Substitutions in a minibinder designed against a NUDIX hydrolase

The target was a NUDIX hydrolase from Eubacteriales.

Target sequence: MRKKSEMQKANEEFVKTYDDSKYPKPSVTADIVIFGMFDKEEDNYRKIAEKELKVLLIQRGAAPYEGCYALPGGFVGSNETIGEAAERELKEETNCNCNFLEQFGTYSNPDRDPRRWVISNGFMALVNAGQEIIQAGDDASDAKWFDVSFQEEAGIWNLCLTHGDEKLHARLEETTSKWDVKKKFKTIESDDLAFDHELILADAIVQLRKWIMETHIAFRLLPEKFTLRELQQIHETVLDTKLLVPAFRRKVADRVEDTGEMTGDAGHRPAKLYREKR

Starting binder sequence: MIYEVILTDINGNQRIVEADIEVDEETEDILYLEVNGKKVSFEILEVDGYEWELFDKENDKFVAIKLEYKDDGSVKAYMQTDVPFSEHYVN

A model of the two together, with the target as the first chain:
């Protein structure tokens, strides 16, 4: 074995003279699934508004996939991490501070971008529409919030995205990973979404459903103070199912604390306000 | 008032039980609760219209109640608990 000083010099010289032109290099992107929790309009002033889960999509104004909807995102620069790029793109699209931003997947099929070799990294962001200004459809972007439905029938998953009269649909086949440790999807049909973004969306929804059961992530979709009914609605909306009220109360009892405050004059009976127990 | 209540247990099984649920119609407070002949002492955790979430601290049980008023004047009553029917309440 060489002396340490000799190995250090060899390493320094290798780096100085390294020619990287012989290896093709992909472009790297971050694409962000931005989930928002919105109140449905409620005509009965005595009832707490129901929740809707929405995702932010941008209609492409140029080829490839002109007219299709895509996730917000962009190229990762040489002077930032992939996570820093995701945070930058999130701020540009929503003009709000991130409540939650986490990577959940990498998308590297060689032909996913018809222009060139592009590897994307899927990130999930969570925003609370009631706490922050959400700027969908701004002049700076053609962004719109789509209602999300992701439901399975006999191993086929239907992704339905709705904004007014616009309806986007994708069909995905459920498979398992090579090592049978996680759920995976294969796209059957997707005419309205750019690139492989239906796959990224499907993975994000599954990951959100898993995380909401296993972590304190639901609190990132709520204001600091909330009712337990609202907390349950967040879970039911994400999971797309009803939960037994008493079972839910038992499950979350040690995750929340009573603030001693009540809701104000909101047109329904005052309810106890809770906060995340840290 | 005495209702035939559709009771759902933690496993999703349903049975019909009788419950005396006395509600102050002006405040929407539950003033009295008796289920299957047994009086329940409770703390109200939340009220949303005619939906209540209750905690029986003495028996460590959560109970949810819903009264659904129909257009024809009839009322359907629903109750949920966080225990199986064999226990009725969490120990």
């Amino acid at each position: 074995m060489r002396k340490k000083s000799e190995m250090q010099k060899a390493n320094e010289e290798f780096v100085k003279t390294y020619d990287d032109s012989k290896y093709p290099k992909p472009s790297v992107t971050a694409d962000i699934v931005i989930f928002g929790m919105f109140d449905k309009e409620e005509d009965n002033y005595r009832k707490i508004a129901e929740k809707e889960l929405k995702v932010l999509l941008i209609q492409r104004g140029a080829a490839p996939y002109e007219g299709c909807y895509a996730l917000p995102g962009g190229f990762v620069g040489s002077n930032e991490t992939i996570g820093e790029a995701a945070e930058r793109e999130l701020k540009e699209e929503t003009n709000c501070n991130c409540n939650f931003l986490e990577q959940f997947g990498t998308y590297s099929n060689p032909d996913r971008d018809p222009r060139r070799w592009v590897i994307s990294n899927g990130f999930m962001a969570l925003v609370n529409a009631g706490q922050e200004i959400i700027q969908a459809g701004d002049d700076a972007s053609d962004a719109k919030w789509f209602d999300v439905s992701f439901q399975e029938e006999a191993g086929i998953w239907n992704l339905c995205l709705t904004h007014g009269d616009e309806k986007l649909h994708a069909r995905l086949e459920e498979t398992t990973s090579k090592w049978d440790v996680k759920k995976k999807f294969k796209t059957i049909e997707s005419d309205d979404l750019a690139f492989d973004h239906e796959l990224i969306l499907a993975d994000a929804i599954v990951q959100l459903r898993k995380w909401i059961m296993e972590t304190h992530i639901a609190f990132r979709l709520l204001p600091e103070k909330f009712t337990l009914r609202e907390l349950q609605q967040i879970h039911e909306t994400v999971l797309d199912t009803k939960l037994l009220v008493p079972a839910f109360r038992r499950k979350v009892a040690d995750r929340v604390e009573d603030t001693g405050e009540m809701t104000g004059d909101a047109g329904h009976r005052p309810a106890k306000l809770y906060r995340e127990k840290r | 008032m005495i209702y035939e209540v559709i009771l759902t247990d933690i496993n999703g099984n349903q049975r019909i039980v009788e419950a005396d649920i006395e509600v102050d119609e002006e405040t929407e407070d539950i003033l009295y609760l008796e289920v299957n002949g047994k009086k329940v002492s409770f703390e109200i955790l939340e009220v949303d219209g005619y939906e209540w979430e209750l905690f029986d601290k003495e028996n460590d049980k959560f109970v949810a109640i819903k009264l659904e008023y129909k257009d024809d004047g009839s009322v359907k009553a629903y109750m949920q608990t966080d225990v199986p029917f064999s226990e009725h309440y969490v120990n």

All structures and effects described here were computed by a model, and none was confirmed by experiment.

The first trial changed the binder's Gln80 to Glu. This strand residue had rested against the target's Leu244 and Pro246 and hydrogen-bonded to the backbone of Val245. Predicted binding was essentially unchanged, and the starting design remained the incumbent, the best design so far. Glu80 made the same contacts, suggesting that they depended more on the shape the two side chains share than on charge.

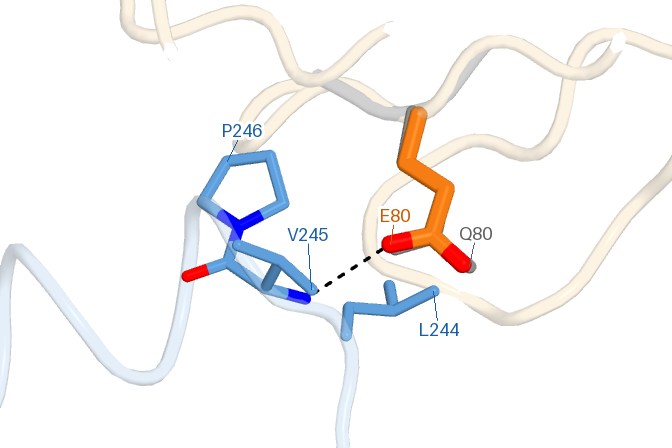
Gln80 to Glu near Leu244, Val245 and Pro246, with the old side chain gray, the new one orange and target residues blue. Throughout, dashed lines are the polar contacts of just the one model drawn; the discussion ignores those that don't recur across predictions.

Trial 2 combined three strand substitutions: Glu43 to Pro, Ile44 to Thr and Phe62 to Pro. Glu43 had formed a salt bridge with the target's Lys272, Ile44 had no consistent contact, and Phe62 had lain against the target's Pro246, Arg249 and Arg250. The result was a large predicted loss. The model could not place the variant reliably. Proline lacks the backbone NH used in strand pairing, so the binder's sheet may have suffered along with its contacts.

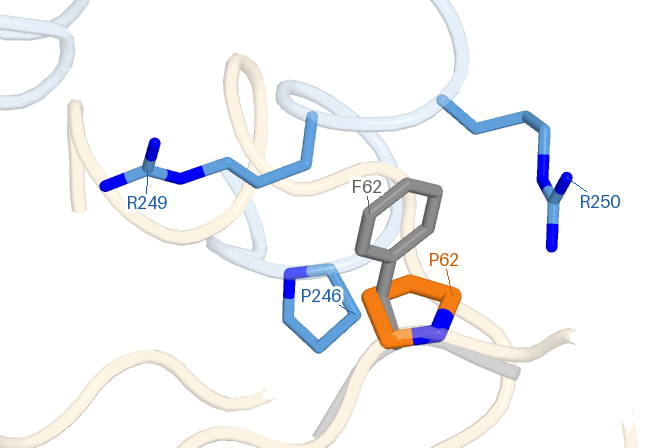
Phe62 to Pro, superimposed on the earlier pose, with the target's Pro246, Arg249 and Arg250.

Trial 3 changed only Asp82 to Ile, at a loop position that had touched the target's Pro246 and paired with Arg250. By the model, the variant was far less likely to bind. No dependable pose emerged. Isoleucine cannot form a salt bridge, so the acid beside Arg250 was probably an important anchor.

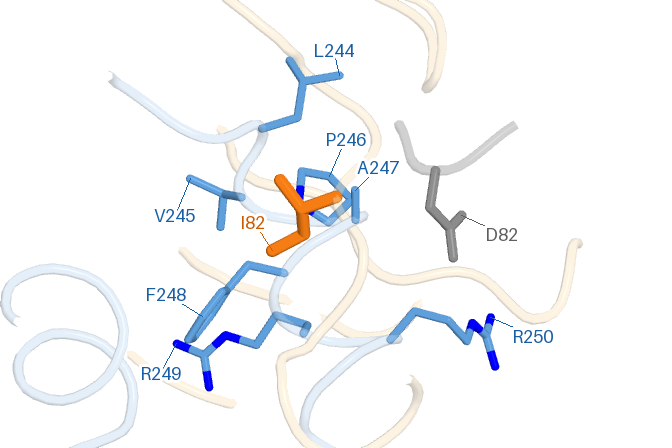
Asp82 to Ile, overlaid on the earlier pose, with target residues Leu244 through Arg250.

In trial 4, the binder's strand residue Glu53 was changed to Asp. It had bridged the target's Arg229 and Arg249 and touched Val245. This gave a predicted gain, and the variant became the incumbent. Asp53 kept both salt bridges and lay against Arg249 instead of Val245, while the binder's Glu46 and Tyr50 gained hydrogen bonds to the target's Thr227 and Arg46, respectively. The shorter acid may have let the sheet settle more favorably against the arginines.

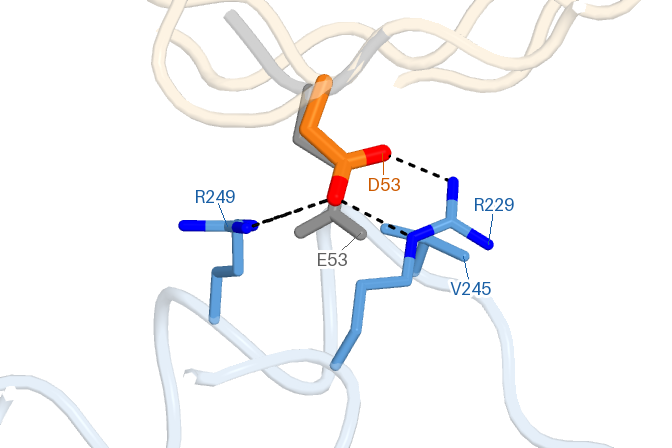
Glu53 to Asp, with the target's Arg229, Val245 and Arg249.

Trial 5 introduced Leu45 to Tyr, Gly49 to Glu and Thr81 to Asp. The strand residue Leu45 had leaned on the target's Arg249, Gly49 in a loop had made a backbone hydrogen bond with the target's Arg46, and Thr81 had only grazed Pro246. A large predicted loss followed. With the variant's position uncertain, contacts offered no explanation. Replacing glycine may have strained the loop, but that substitution was not tested alone.

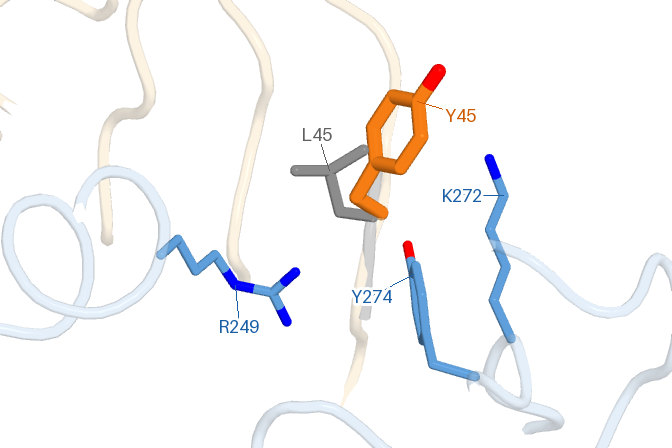
Leu45 to Tyr, superimposed on the earlier pose, with the target's Arg249, Lys272 and Tyr274.

Trial 6 paired Asp48 to Asn with Phe62 to Tyr. Asp48 had formed a salt bridge with the target's Lys47 and a hydrogen bond to the backbone of its Ile48, while Phe62 had covered Pro246, Arg249 and Arg250. The variant was more likely to bind, by the model, and both substitutions were carried forward. Asn48 kept the hydrogen bond and touched Lys47 without the charge pairing, and Tyr62 covered the same residues as before. The salt bridge thus appeared dispensable, but the contacts did not reveal the source of the gain.

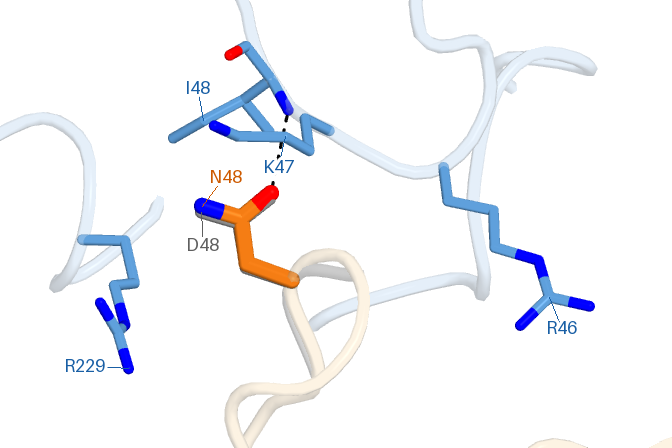
Asp48 to Asn, with the target's Arg46, Lys47, Ile48 and Arg229.

Trial 7 made the substitutions Thr8 to Ile, Gln80 to Glu and Pro84 to Glu. Thr8, on the first strand, had touched the target's Leu244, Gln80 had contacted Leu244 through Pro246, and the loop residue Pro84 had no regular partner. Together they produced a predicted gain and entered the incumbent. All three positions kept their contact patterns, and the binder's Asp53 shifted its packing from Arg249 to Val245. Isoleucine plausibly suited the hydrophobic Leu244 better, and the added acids may have complemented this basic surface. Glu80 alone had made no difference earlier, and neither of the others was isolated.

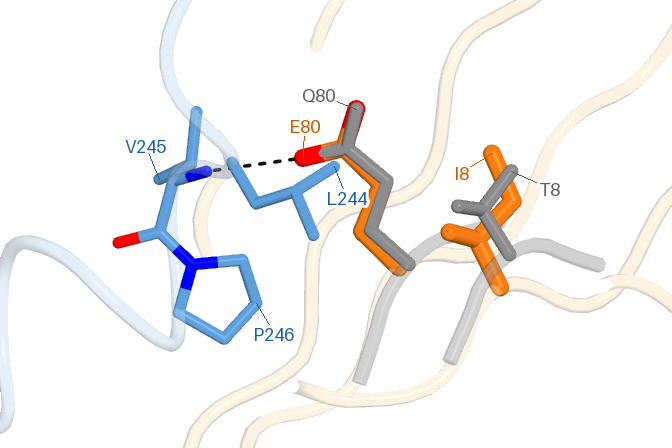
Gln80 to Glu and Thr8 to Ile, with the target's Leu244, Val245 and Pro246.

Trial 8 changed Glu28 to His and returned Asp53 to Glu. The loop residue Glu28 had engaged the target's Arg46 through a salt bridge, packing and a backbone hydrogen bond, and Asp53 had paired with Arg229 and Arg249. The model predicted a loss. His28 merely rested against Arg46, and Glu53 kept its salt bridge to Arg249 but not to Arg229. Either lost charge pair could have contributed, and the result agreed with the preference for aspartate in trial 4.

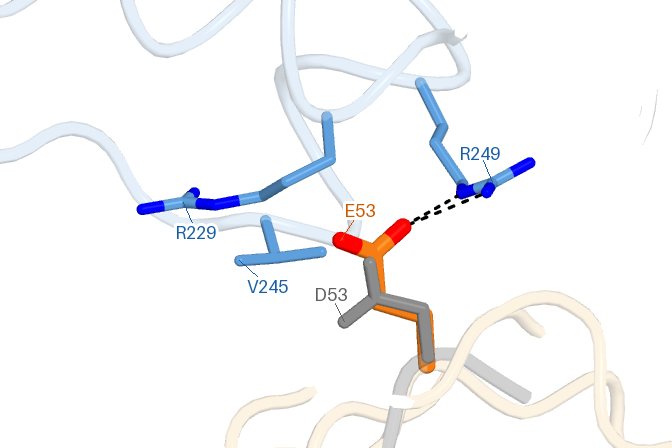
Asp53 to Glu, with the target's Arg229, Val245 and Arg249.

Trial 9 tested Asn48 to His with Glu51 to Leu, both in strands. In the incumbent, Asn48 hydrogen-bonded to the backbone of the target's Ile48 and touched Arg229, with which Glu51 formed a salt bridge. By the model, this variant was less likely to bind. His48 lay against Ile48 and Arg229, and Leu51 against Arg229 and Val245, but both polar links disappeared, as did the bond from the binder's Glu46 to Thr227. Nonpolar contact apparently did not compensate around Arg229.

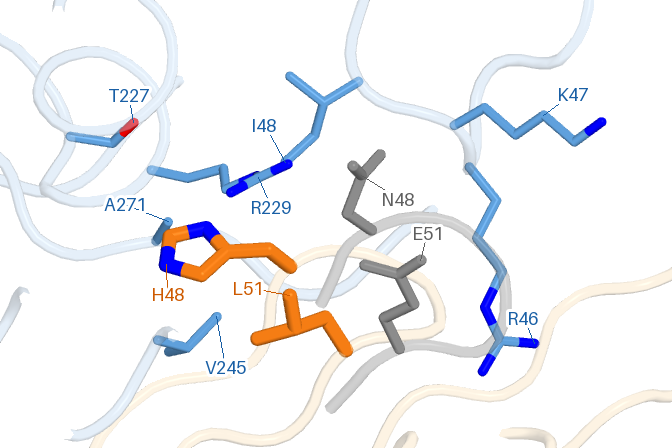
Asn48 to His and Glu51 to Leu, with target residues including Ile48, Arg229 and Val245.

Trial 10 combined Ile10 to Asp, Glu28 to Gly and Asn48 to Tyr. Ile10, in a loop, had only brushed the target's Leu244 and Ala247, Glu28 had held its Arg46, and Asn48 had bonded to its Ile48 backbone. The outcome was a predicted loss. Asp10 found a salt bridge with Arg250, and Tyr48 touched Ile48, Arg229 and His268 without the hydrogen bond, but Gly28 lost contact with the target. Releasing Arg46 may have outweighed the new interactions.

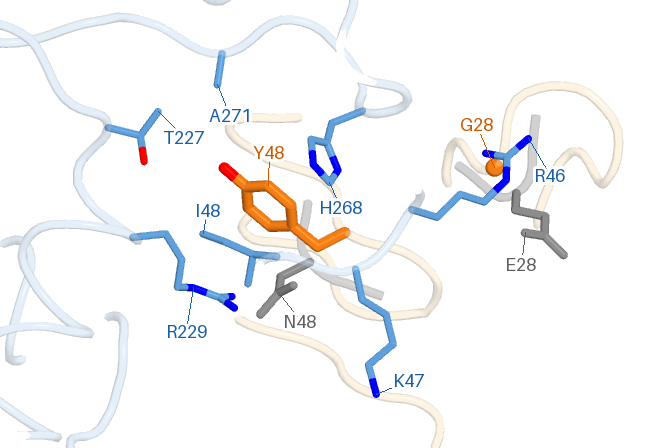
Asn48 to Tyr and Glu28 to Gly, with target residues including Arg46, Ile48, Arg229 and His268.

Trial 11 comprised Glu28 to Asp, Asn48 to Trp and Asp82 to Glu. The original acids had paired with the target's Arg46 and Arg250, respectively, and Asn48 had contacted its Ile48 and Arg229. There was no clear predicted gain or loss, so the incumbent stood. Both salt bridges survived, and Trp48 spread across the target's Arg46, Lys47, Ile48 and His268. Charge seemed to matter more than length at binder positions 28 and 82. Bulk or a missing hydrogen bond at position 48 was also unlikely to explain the preceding two losses by itself.

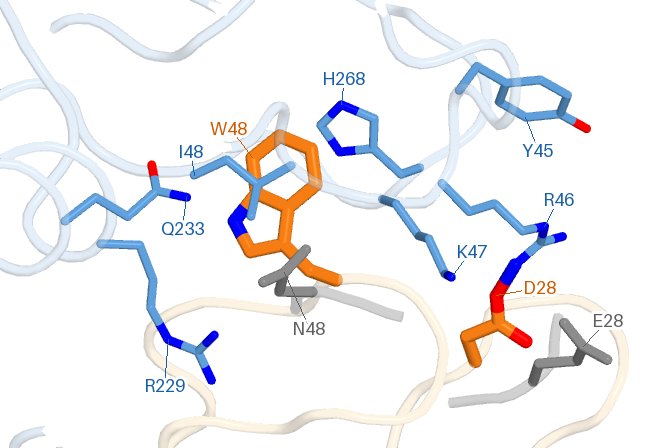
Asn48 to Trp and Glu28 to Asp, with target residues including Arg46, Lys47, Ile48 and His268.

Trial 12 introduced Ile8 to Met, Ile10 to Trp and Lys66 to Asn. Ile8 had rested on the target's Leu244, Ile10 had skimmed Leu244 and Ala247, and the strand residue Lys66 had sat near the similarly charged Arg229. The variant was much less likely to bind, by the model. Met8 still met Leu244, Trp10 scarcely reached it, and Asn66 made no lasting contact. Small losses elsewhere, including a hydrogen bond from the binder's Gly49 to the target's Arg46, did not readily explain so large an effect.

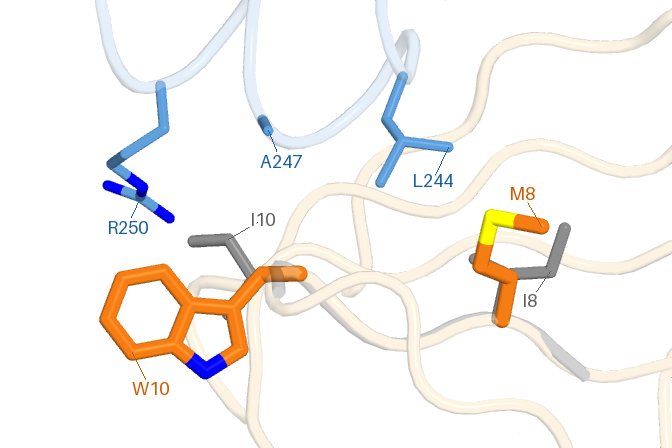
Ile10 to Trp and Ile8 to Met, with the target's Leu244, Ala247 and Arg250.

Trial 13 changed the binder's Glu46 to His. This strand residue had hydrogen-bonded to the target's Thr227 and the backbone of Arg229, paired with Arg249 and touched Ala271. The single substitution caused a large predicted loss. His46 still lay against Arg229 and Ala271 but made none of the polar interactions. The site probably required a carboxylate that could accept hydrogen bonds while countering the arginine's charge.

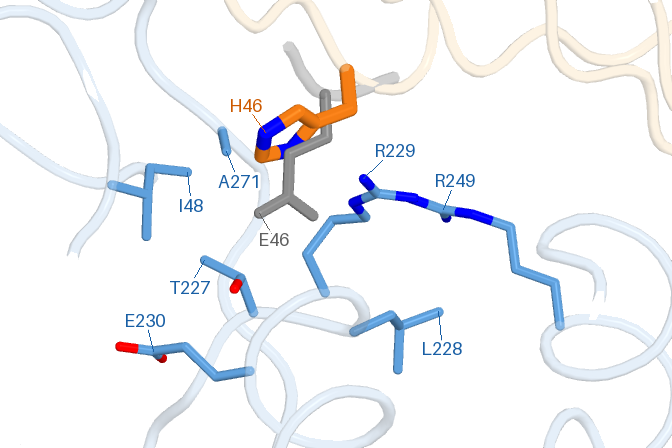
Glu46 to His, with target residues including Thr227, Arg229, Arg249 and Ala271.

Trial 14 made three strand substitutions: Ile44 to Tyr, Tyr62 to Arg and Lys66 to Asp. Ile44 had pressed against the target's Arg269, Tyr62 had covered Pro246, Arg249 and Arg250, and Lys66 had been near Arg229. The predicted loss was large. Tyr44 hardly reached Arg269, Arg62 lost contact with Arg249, Asp66 found no partner, and the binder's Asp82 lost its salt bridge to Arg250. A positive charge among the target's arginines was a plausible cause, although the substitutions were not separated.

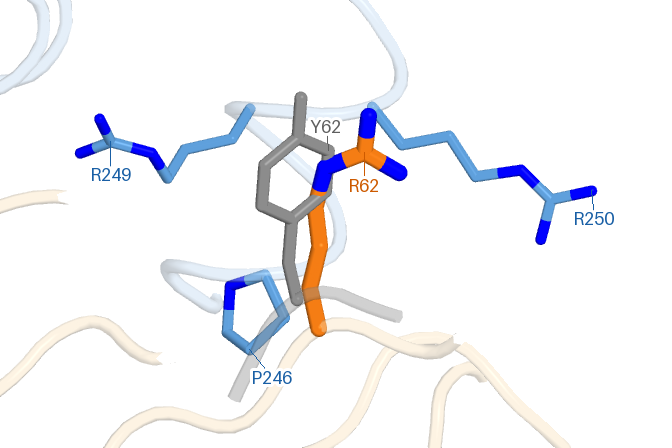
Tyr62 to Arg, with the target's Pro246, Arg249 and Arg250.

The best design overall came from trial 7 and carried Thr8 to Ile, Asp48 to Asn, Glu53 to Asp, Phe62 to Tyr, Gln80 to Glu and Pro84 to Glu. By the model, it was far more likely to bind than the starting design, and its interface was predicted with confidence.

Final binder sequence: MIYEVILIDINGNQRIVEADIEVDEETEDILYLEVNGKKVSFEILEVNGYEWDLFDKENDKYVAIKLEYKDDGSVKAYMETDVEFSEHYVN

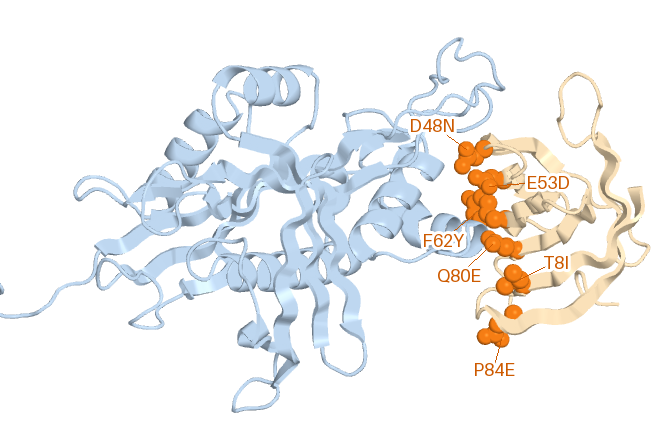
The final complex, with the target pale blue, the binder pale orange and side chains that differ from the start shown as orange spheres.

The predictions favored a binder that presented acids to the target's arginines. Single substitutions gave the clearest support for Glu46 beside Thr227, Arg229 and Arg249, an acid at position 82 beside Arg250, and the short Asp53 between Arg229 and Arg249. Combined substitutions suggested keeping Glu51 against Arg229 and an acid at position 28 against the target's Arg46. They also favored an aromatic ring at binder position 62 over Pro246, Arg249 and Arg250, and possibly Ile8 against Leu244. Position 80 accepted Gln or Glu, and position 48 held Asn in the best design but appeared to tolerate Trp.

The predictions argued against removing the anchoring acids and, less directly, against proline in the strands, arginine at position 62 or replacement of Gly49. Both variants that replaced the binder's Lys66 showed large predicted losses alongside other changes, so relieving its apparent repulsion with Arg229 offered no evident benefit.